Ranking minibinder mutants against a DUF192 protein

The target is a DUF192 domain-containing protein from Intrasporangiaceae.

Target sequence: MGLGIVLENGETAHRTTWCWVRWRVDGQWSPALWCHVVVTDHRLLVRLPDGTLRSQWWSTLVGFEADLAAGHVILDYGDGRPRLFSGPQAAVLAVAGVAMLYGPEALVSHPALDPIRSTAAP

Starting minibinder: SEKILSEEFVESIERQAAAAGVDPARIRELVELLEDMLVFFHHKRRGRGASRAELQRDFERIFEVISPALIGLLRNQ

Computed backbone of the complex, before any changes:
């Protein structure tokens, strides 16, 4: 951290994570890049290995898919190139996405966090 | 960072992890990371009027739901 990132007025950066990031290209997932991801209340800031910084804004998403047990999150912006985040810390992004998009109350019920994957034996 | 979950509750998750063959320290780290993030989001939405006791109940409910999935995730890494 401490990378000279310029935040928006009122924006607070909370947590840094590390994820494998891929994007969809011609119907296939690209090779994964190991990226530093900063979670803020406005966006995910993704730092690519070459130092490039990209913003994935919460407010402009058109699609959000996550599977907590599989450790992946897909963000879709309607640009034909959805982004896949994976790895153990992708759980942070799944929880953050549900909280930001649907409110914290949704964390107990949202399908992305579905307890079926953790079945208690009948 | 602000702690909402009781130590007893976190220890119960650690026991679940151990039973599944996951190092309790790994699950504790992930739970603490997620707890910090949830506190951050609740601070940004404090106009909702939640007391500390309400936050604790809410967080415990959330982690009861998600901890088996977190353990499964760590098991597969």

Every structure and change in binding described here is computed rather than measured.

Q: With the starting binder as the reference, what does Arg61→Tyr do?

A: The mutant is predicted to bind worse. Arg61, in the binder's third helix, rests against target Val108. With tyrosine there, the binder cannot be placed reliably, so there are no new contacts to inspect. The loss of either arginine's charge or its flexibility could be responsible.

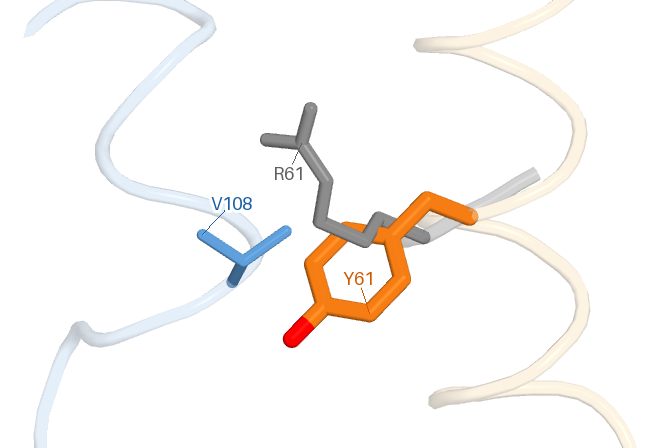
Arg61→Tyr beside target Val108, with the old side chain in gray, the new one in orange and the target in blue. In every panel, a dashed line is a polar contact in that particular model; some don't hold up in repeat predictions, and the text doesn't count them.

Q: What about Arg61→Glu + Ala69→Leu?

A: This pair ranks lower than the reference. It reverses the charge next to target Val108 and enlarges binder Ala69, whose methyl group meets target Leu68 and Ala69. Either change might disturb the seating of helix 3, but the modelled complex is too uncertain to show how.

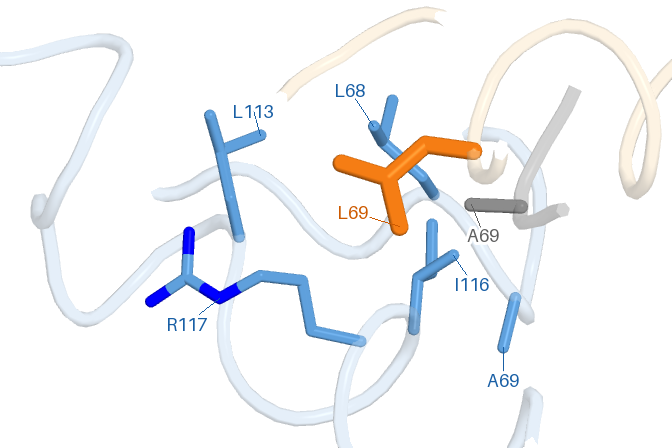
Binder Ala69→Leu with target Leu68, Ala69, Leu113, Ile116 and Arg117.

Q: How does Phe40→Tyr fare in the binder's second helix?

A: It is predicted to be tolerated, ranking about level with the reference, and is not carried forward. Phe40 lies against target Thr12, His14 and Asp41. Tyrosine keeps these neighbours, reaches target Ala13 and Thr40, and hydrogen-bonds to both the backbone and side chains of target Thr12 and Asp41. The new bonds may only repay the cost of stripping water from the hydroxyl.

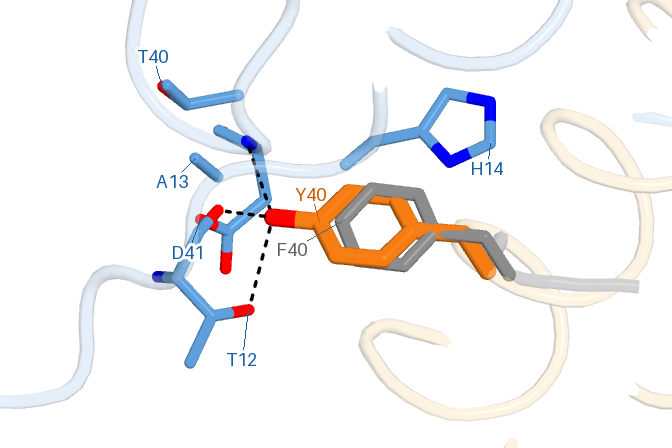
Phe40→Tyr among target Thr12, Ala13, His14, Thr40 and Asp41.

Q: What happens with Lys44→His + Leu73→Met?

A: The mutant underperforms in silico. Binder Lys44 forms a salt bridge with target Asp41 and a hydrogen bond to target Thr12, while binder Leu73 touches target Gly71 and Pro88. Histidine is shorter than lysine and mostly neutral, so it could give up the salt bridge. However, the mutant has no dependable placement, and methionine may share the blame.

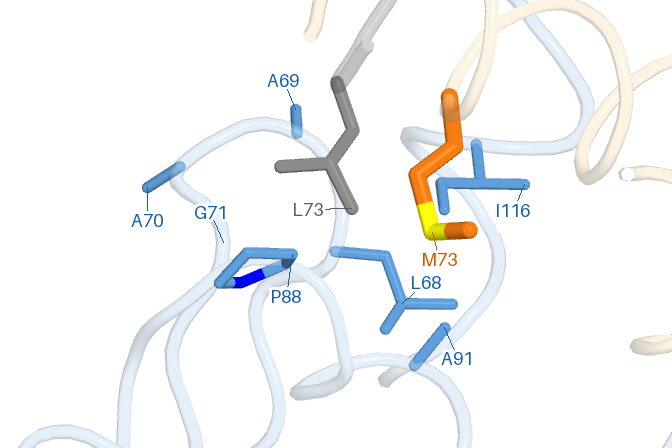
Leu73→Met near target Leu68, Ala69, Gly71 and Pro88.

Q: How does helix 2 respond to Asp36→Pro?

A: The mutant ranks about the same, and the reference stays. Asp36 has a backbone hydrogen bond with target His14, whereas proline only grazes target His14 and Arg15. Binder Lys44 also loses its bond to target Thr12, but binder Phe41 and Arg45 gain contact with target Asp41 and Gly103, respectively. These shifts may offset one another, even though proline usually strains a helix.

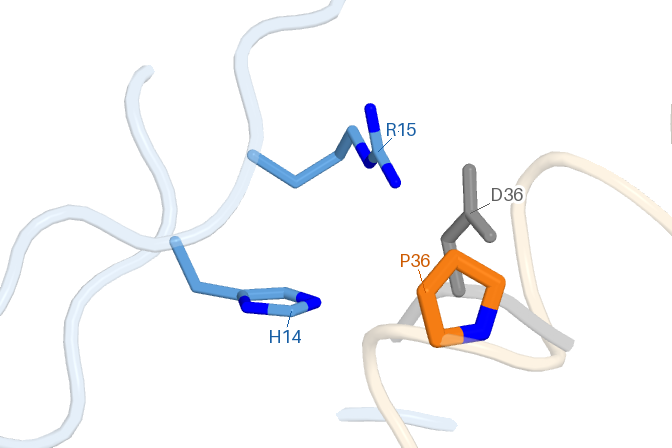
Asp36→Pro next to target His14 and Arg15.

Q: What does Met37→Thr do, one position along?

A: It is predicted to bind far better and becomes the reference. Met37 lies across target His14, Val92, Val95 and Ala96, with a backbone hydrogen bond to that histidine. Threonine lets go of target Val92, keeps the other neighbours and bonds to His14 through its side chain.

Elsewhere, binder Leu34 now meets target Ala91, binder Phe40 meets target Ala13, and binder Ile62 meets target Pro104, although binder Leu73 leaves target Gly71. A plausible reading is that the compact side chain lets the helices settle more snugly, offering a hydroxyl to the histidine and a methyl group to the nonpolar surface beside it.

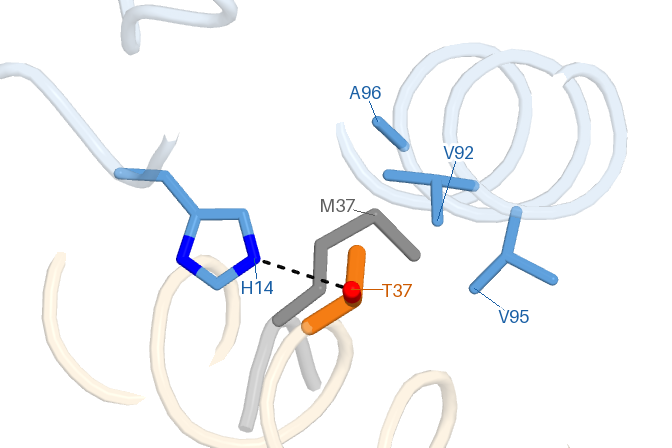
Met37→Thr with target His14, Val92, Val95 and Ala96.

Q: With Thr37 in place, how does Arg61→Asp + Val65→Leu compare?

A: It is a far poorer predicted binder. Asp61 still touches target Val108, as arginine does. Binder Val65 contacts target Val108 and Arg117, but leucine retains only Arg117. Every replacement of Arg61 so far accompanies a drop, which suggests that its length or positive charge matters, though the leucine's share cannot be separated here.

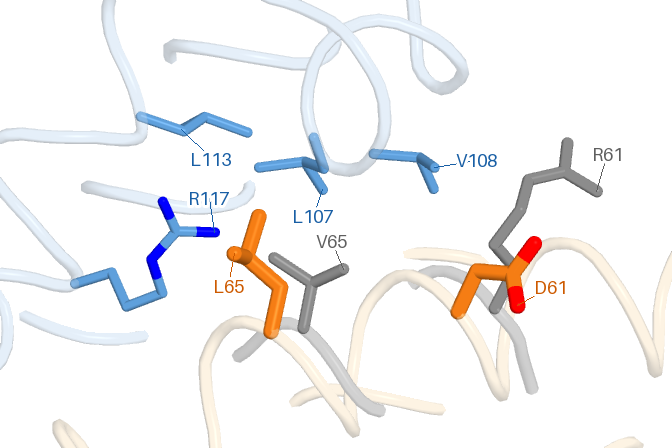
Arg61→Asp + Val65→Leu with target Leu107, Val108, Leu113 and Arg117.

Q: What is the effect of Arg46→Tyr + Gly72→Gln?

A: This mutant outperforms the reference in silico and replaces it, so both mutations are carried forward with Thr37. Arg46, in helix 2, has no lasting partner on the target. Tyrosine leans on target Pro104 and hydrogen-bonds to target Glu105, a sensible fit because aromatic rings often associate with proline.

In helix 3, Gly72 hardly reaches target Ala69, while glutamine makes real contact and is generally a better helix former. Binder Phe41, His42 and Lys44 also pick up contacts with target Thr40, Pro104 and Thr12, respectively. Either mutation, or both, could account for the gain.

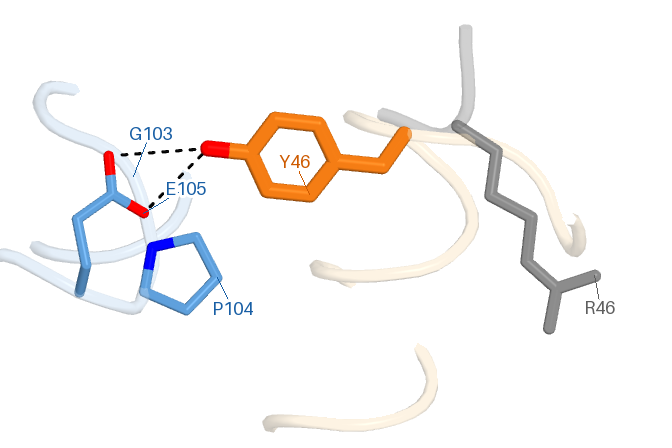
Arg46→Tyr beside target Gly103, Pro104 and Glu105.

Q: Where does Phe41→Met + Ile62→Trp land?

A: It ranks far lower. Binder Phe41 nestles among target Val39, Thr40, Ala96, Ala99 and Met100. Methionine keeps only the alanines and reaches target Trp58 instead. At binder position 62, tryptophan holds on to target Pro104 and Leu107 but trades Val108 for Val95 and Val98. A flexible chain may fill the phenylalanine's site poorly, and the bulky indole may upset the neighbouring fit.

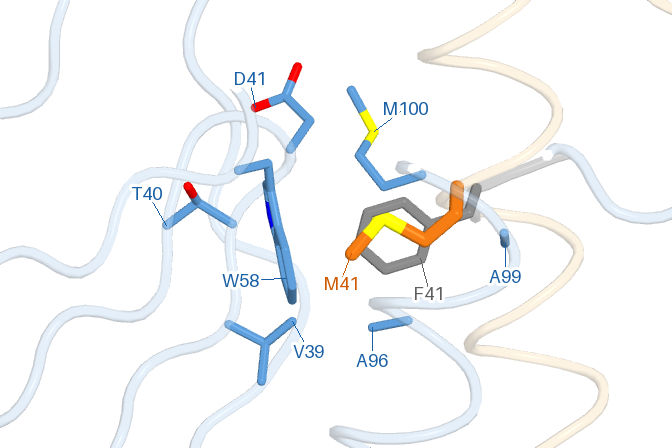
Phe41→Met among target Val39, Thr40, Trp58, Ala96, Ala99 and Met100.

Q: And Phe40→Val + His42→Trp?

A: The pair is predicted to be severely damaging. Where Phe40 covers target Thr12, Ala13, His14 and Asp41, valine reaches only His14. Tryptophan touches target Pro104, just as His42 does. Some contacts appear elsewhere, but binder Thr37 loses target His14 altogether, hydrogen bond included. The ring at position 40 may therefore help seat its neighbours, although this pair does not isolate it.

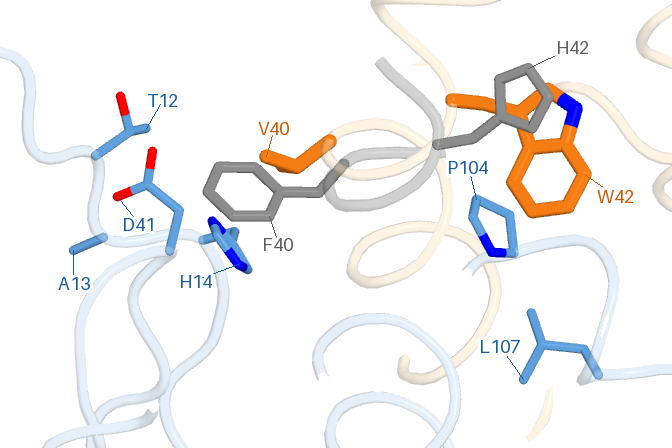
Phe40→Val + His42→Trp with target Thr12, Ala13, His14, Asp41 and Pro104.

Q: What comes of Thr37→Met + Ala69→Met?

A: The mutant is predicted to bind far worse. Met37 regains target Val92 but exchanges the side-chain hydrogen bond to target His14 for a backbone one, and the binder loses contacts with target Ala91, Ala13 and Thr40. Binder Met69 meets the same target residues as the alanine, Leu68 and Ala69. Given the large gain from Met37→Thr alone, undoing it probably explains much of the fall.

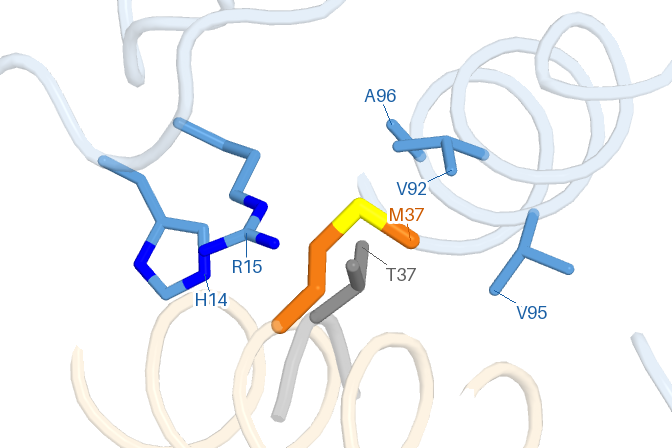
Thr37→Met near target His14, Arg15, Val92, Val95 and Ala96.

Q: How does Leu33→Glu + Val65→Thr perform?

A: It is predicted to be tolerated, with no clear gain, so the reference is unchanged. Binder Leu33 rests on target Arg15 and Val92. Glutamate gives up the valine but forms a salt bridge with the arginine and a hydrogen bond to target Gln89, perhaps an even trade. Binder Thr65, close to valine in shape, stays against target Val108.

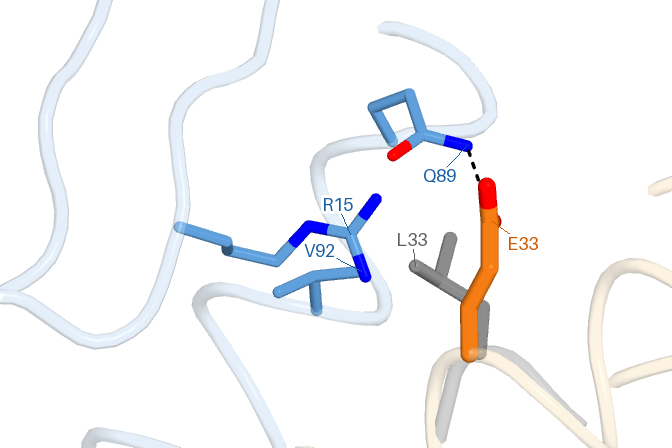
Leu33→Glu with target Arg15, Gln89 and Val92.

Q: What follows from Asp36→Glu?

A: Predicted binding is about the same, and Asp36 stays. In the current reference, the aspartate touches target His14 and forms a salt bridge with target Arg15. Glutamate preserves the salt bridge without the histidine contact. Since proline is also tolerated in the starting binder, this position seems fairly undemanding.

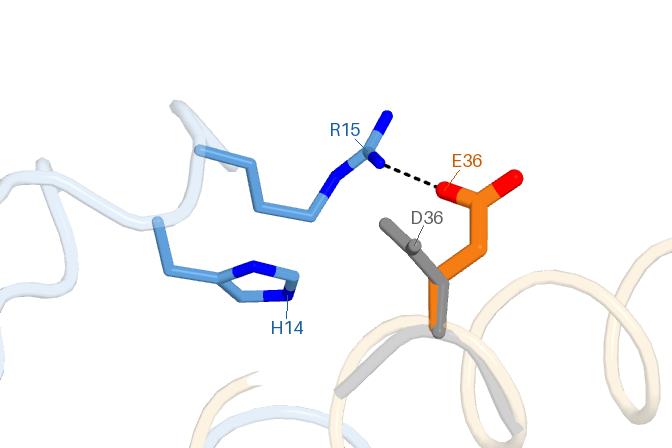
Asp36→Glu beside target His14 and Arg15.

Q: How does Thr37→Trp + Phe41→Val compare with the reference?

A: It underperforms by a wide margin in silico. Binder Trp37 still touches target His14 and Ala96, but loses the hydrogen bond and leaves target Val95 for Val39 and Thr40, both neighbours of binder Phe41 in the reference. Binder Val41 keeps only target Ala99 and Met100 from the phenylalanine's site and adds Pro104. Moving the bulk one helical turn along apparently cannot reproduce the fit, though either mutation could drive the loss.

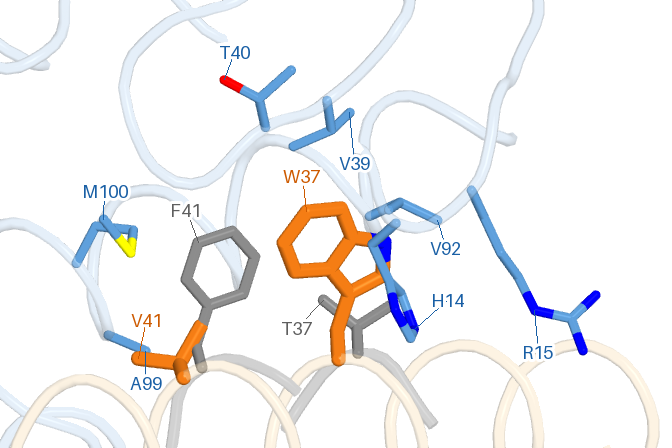
Thr37→Trp + Phe41→Val with target His14, Val39, Thr40, Ala99 and Met100.

Q: What does Asn76→Ala do at the end of helix 3?

A: The mutant ranks about level with the reference and is not adopted. Asn76 hydrogen-bonds to the backbone of target Ala69, while the binder's new alanine has no consistent target contact. The bond appears dispensable, perhaps because water can readily replace it at the edge of the interface.

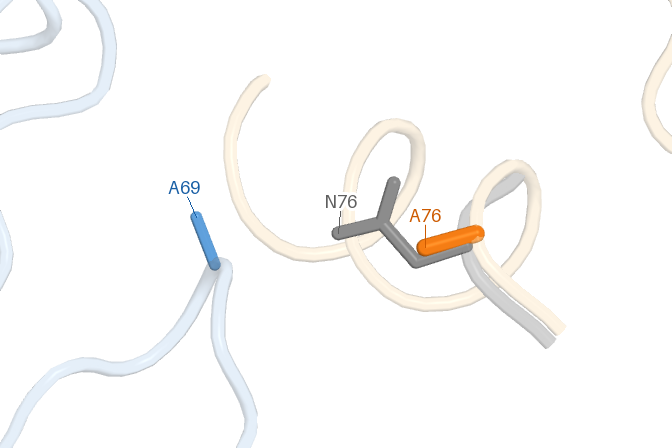
Asn76→Ala beside target Ala69.

Q: What is the result of Phe40→Ile + Gln77→Phe?

A: This is a far poorer predicted binder. Like valine before it, Ile40 retains only target His14 of the ring's neighbours, and binder Thr37 again loses both its contact and its hydrogen bond with that histidine. At the binder's tail, Phe77 keeps the glutamine's contact with target Pro88 and adds target Gly87. Neither branched replacement of Phe40 is tested alone, but the repeated pattern, along with the tolerance of tyrosine, suggests a preference for an aromatic ring.

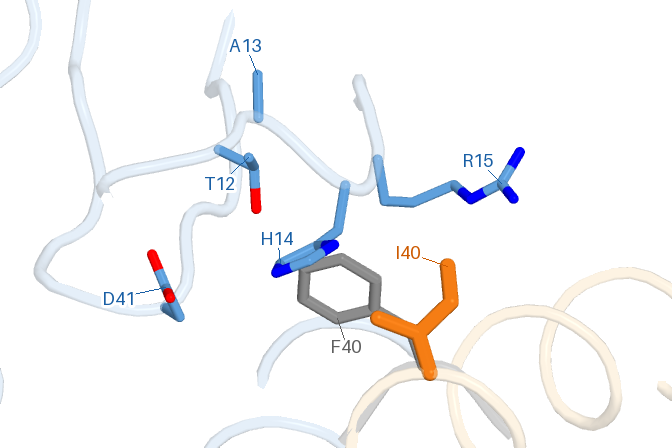
Phe40→Ile among target Thr12, Ala13, His14, Arg15 and Asp41.

Q: How does helix 3 respond to Ala69→Thr + Leu73→Asp?

A: The mutant ranks far lower. In the reference, binder Ala69 meets target Leu68 and Ala69, and binder Leu73 lies against target Ala69 and Pro88. Both mutations bring polar groups to this nonpolar surface, and burying aspartate's charge could be especially costly. The mutant complex is too uncertain to confirm that explanation.

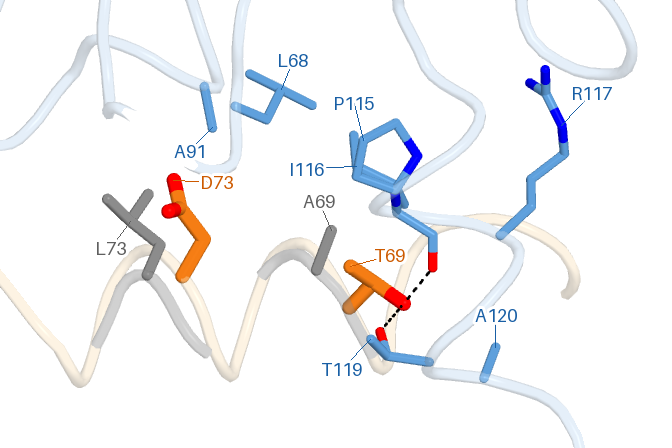
Binder Ala69→Thr + Leu73→Asp with target Leu68, Ala91, Pro115, Ile116 and Arg117.

Q: What happens with Phe41→Lys + Asn76→Ala?

A: The pair is predicted to be severely damaging. Asn76→Ala, which removes the bond to the backbone of target Ala69, is tolerated alone, so suspicion falls on the lysine. It would put a charge where the ring sits among target Val39, Thr40, Ala96, Ala99 and Met100, a mostly nonpolar site. No trustworthy arrangement emerges for this mutant, so its own contacts are unknown.

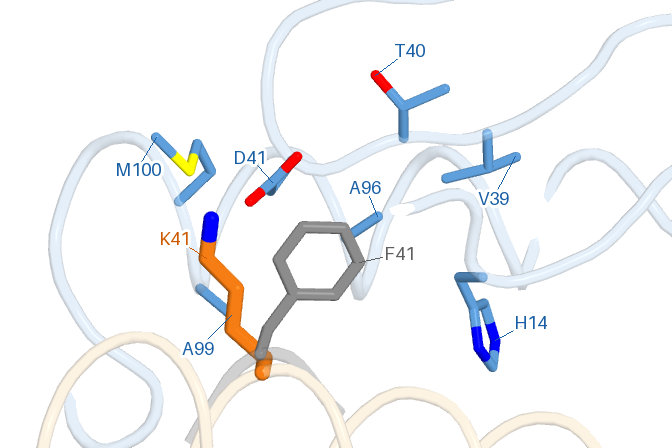
Phe41→Lys, laid onto the reference's pose, with target Val39, Thr40, Ala96, Ala99 and Met100.

The best design of the series carries Met37→Thr + Arg46→Tyr + Gly72→Gln. It ranks far higher than the starting binder, and its interface is predicted with confidence.

Final minibinder: SEKILSEEFVESIERQAAAAGVDPARIRELVELLEDTLVFFHHKRYGRGASRAELQRDFERIFEVISPALIQLLRNQ

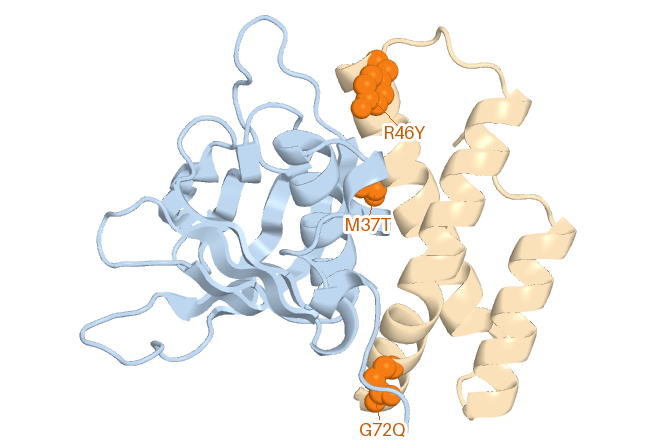
The whole final complex, with the target in pale blue, the binder in pale orange and the side chains that differ from the start as orange spheres.

Against this target, the predictions favor an interface centred on binder positions 37, 40 and 41 in helix 2. Position 37 does best with a compact threonine that hydrogen-bonds to target His14, the only gain traced to a single mutation. Position 40 suits phenylalanine or tyrosine, spanning target Thr12 to His14, and position 41 suits phenylalanine among target Val39, Ala96, Ala99 and Met100. Further along, the top design pairs Lys44 with target Asp41 and sets Tyr46 against target Pro104 and Glu105, though the tyrosine shares its credit with binder Gln72.

In helix 3, the predictions favor keeping Arg61 and Ile62 by target Val108, a small alanine at 69 by target Leu68, and leucine at 73 by target Pro88. Binder positions 33, 36 and 76 appear more forgiving, and 65 accepts threonine. The changes to avoid, inferred mostly from paired mutations, are bulk at 37, loss of the ring at 40 or 41, loss of the positive charge at 44 or 61, larger side chains at 62 or 69, and a charge facing the nonpolar surfaces at 41 or 73.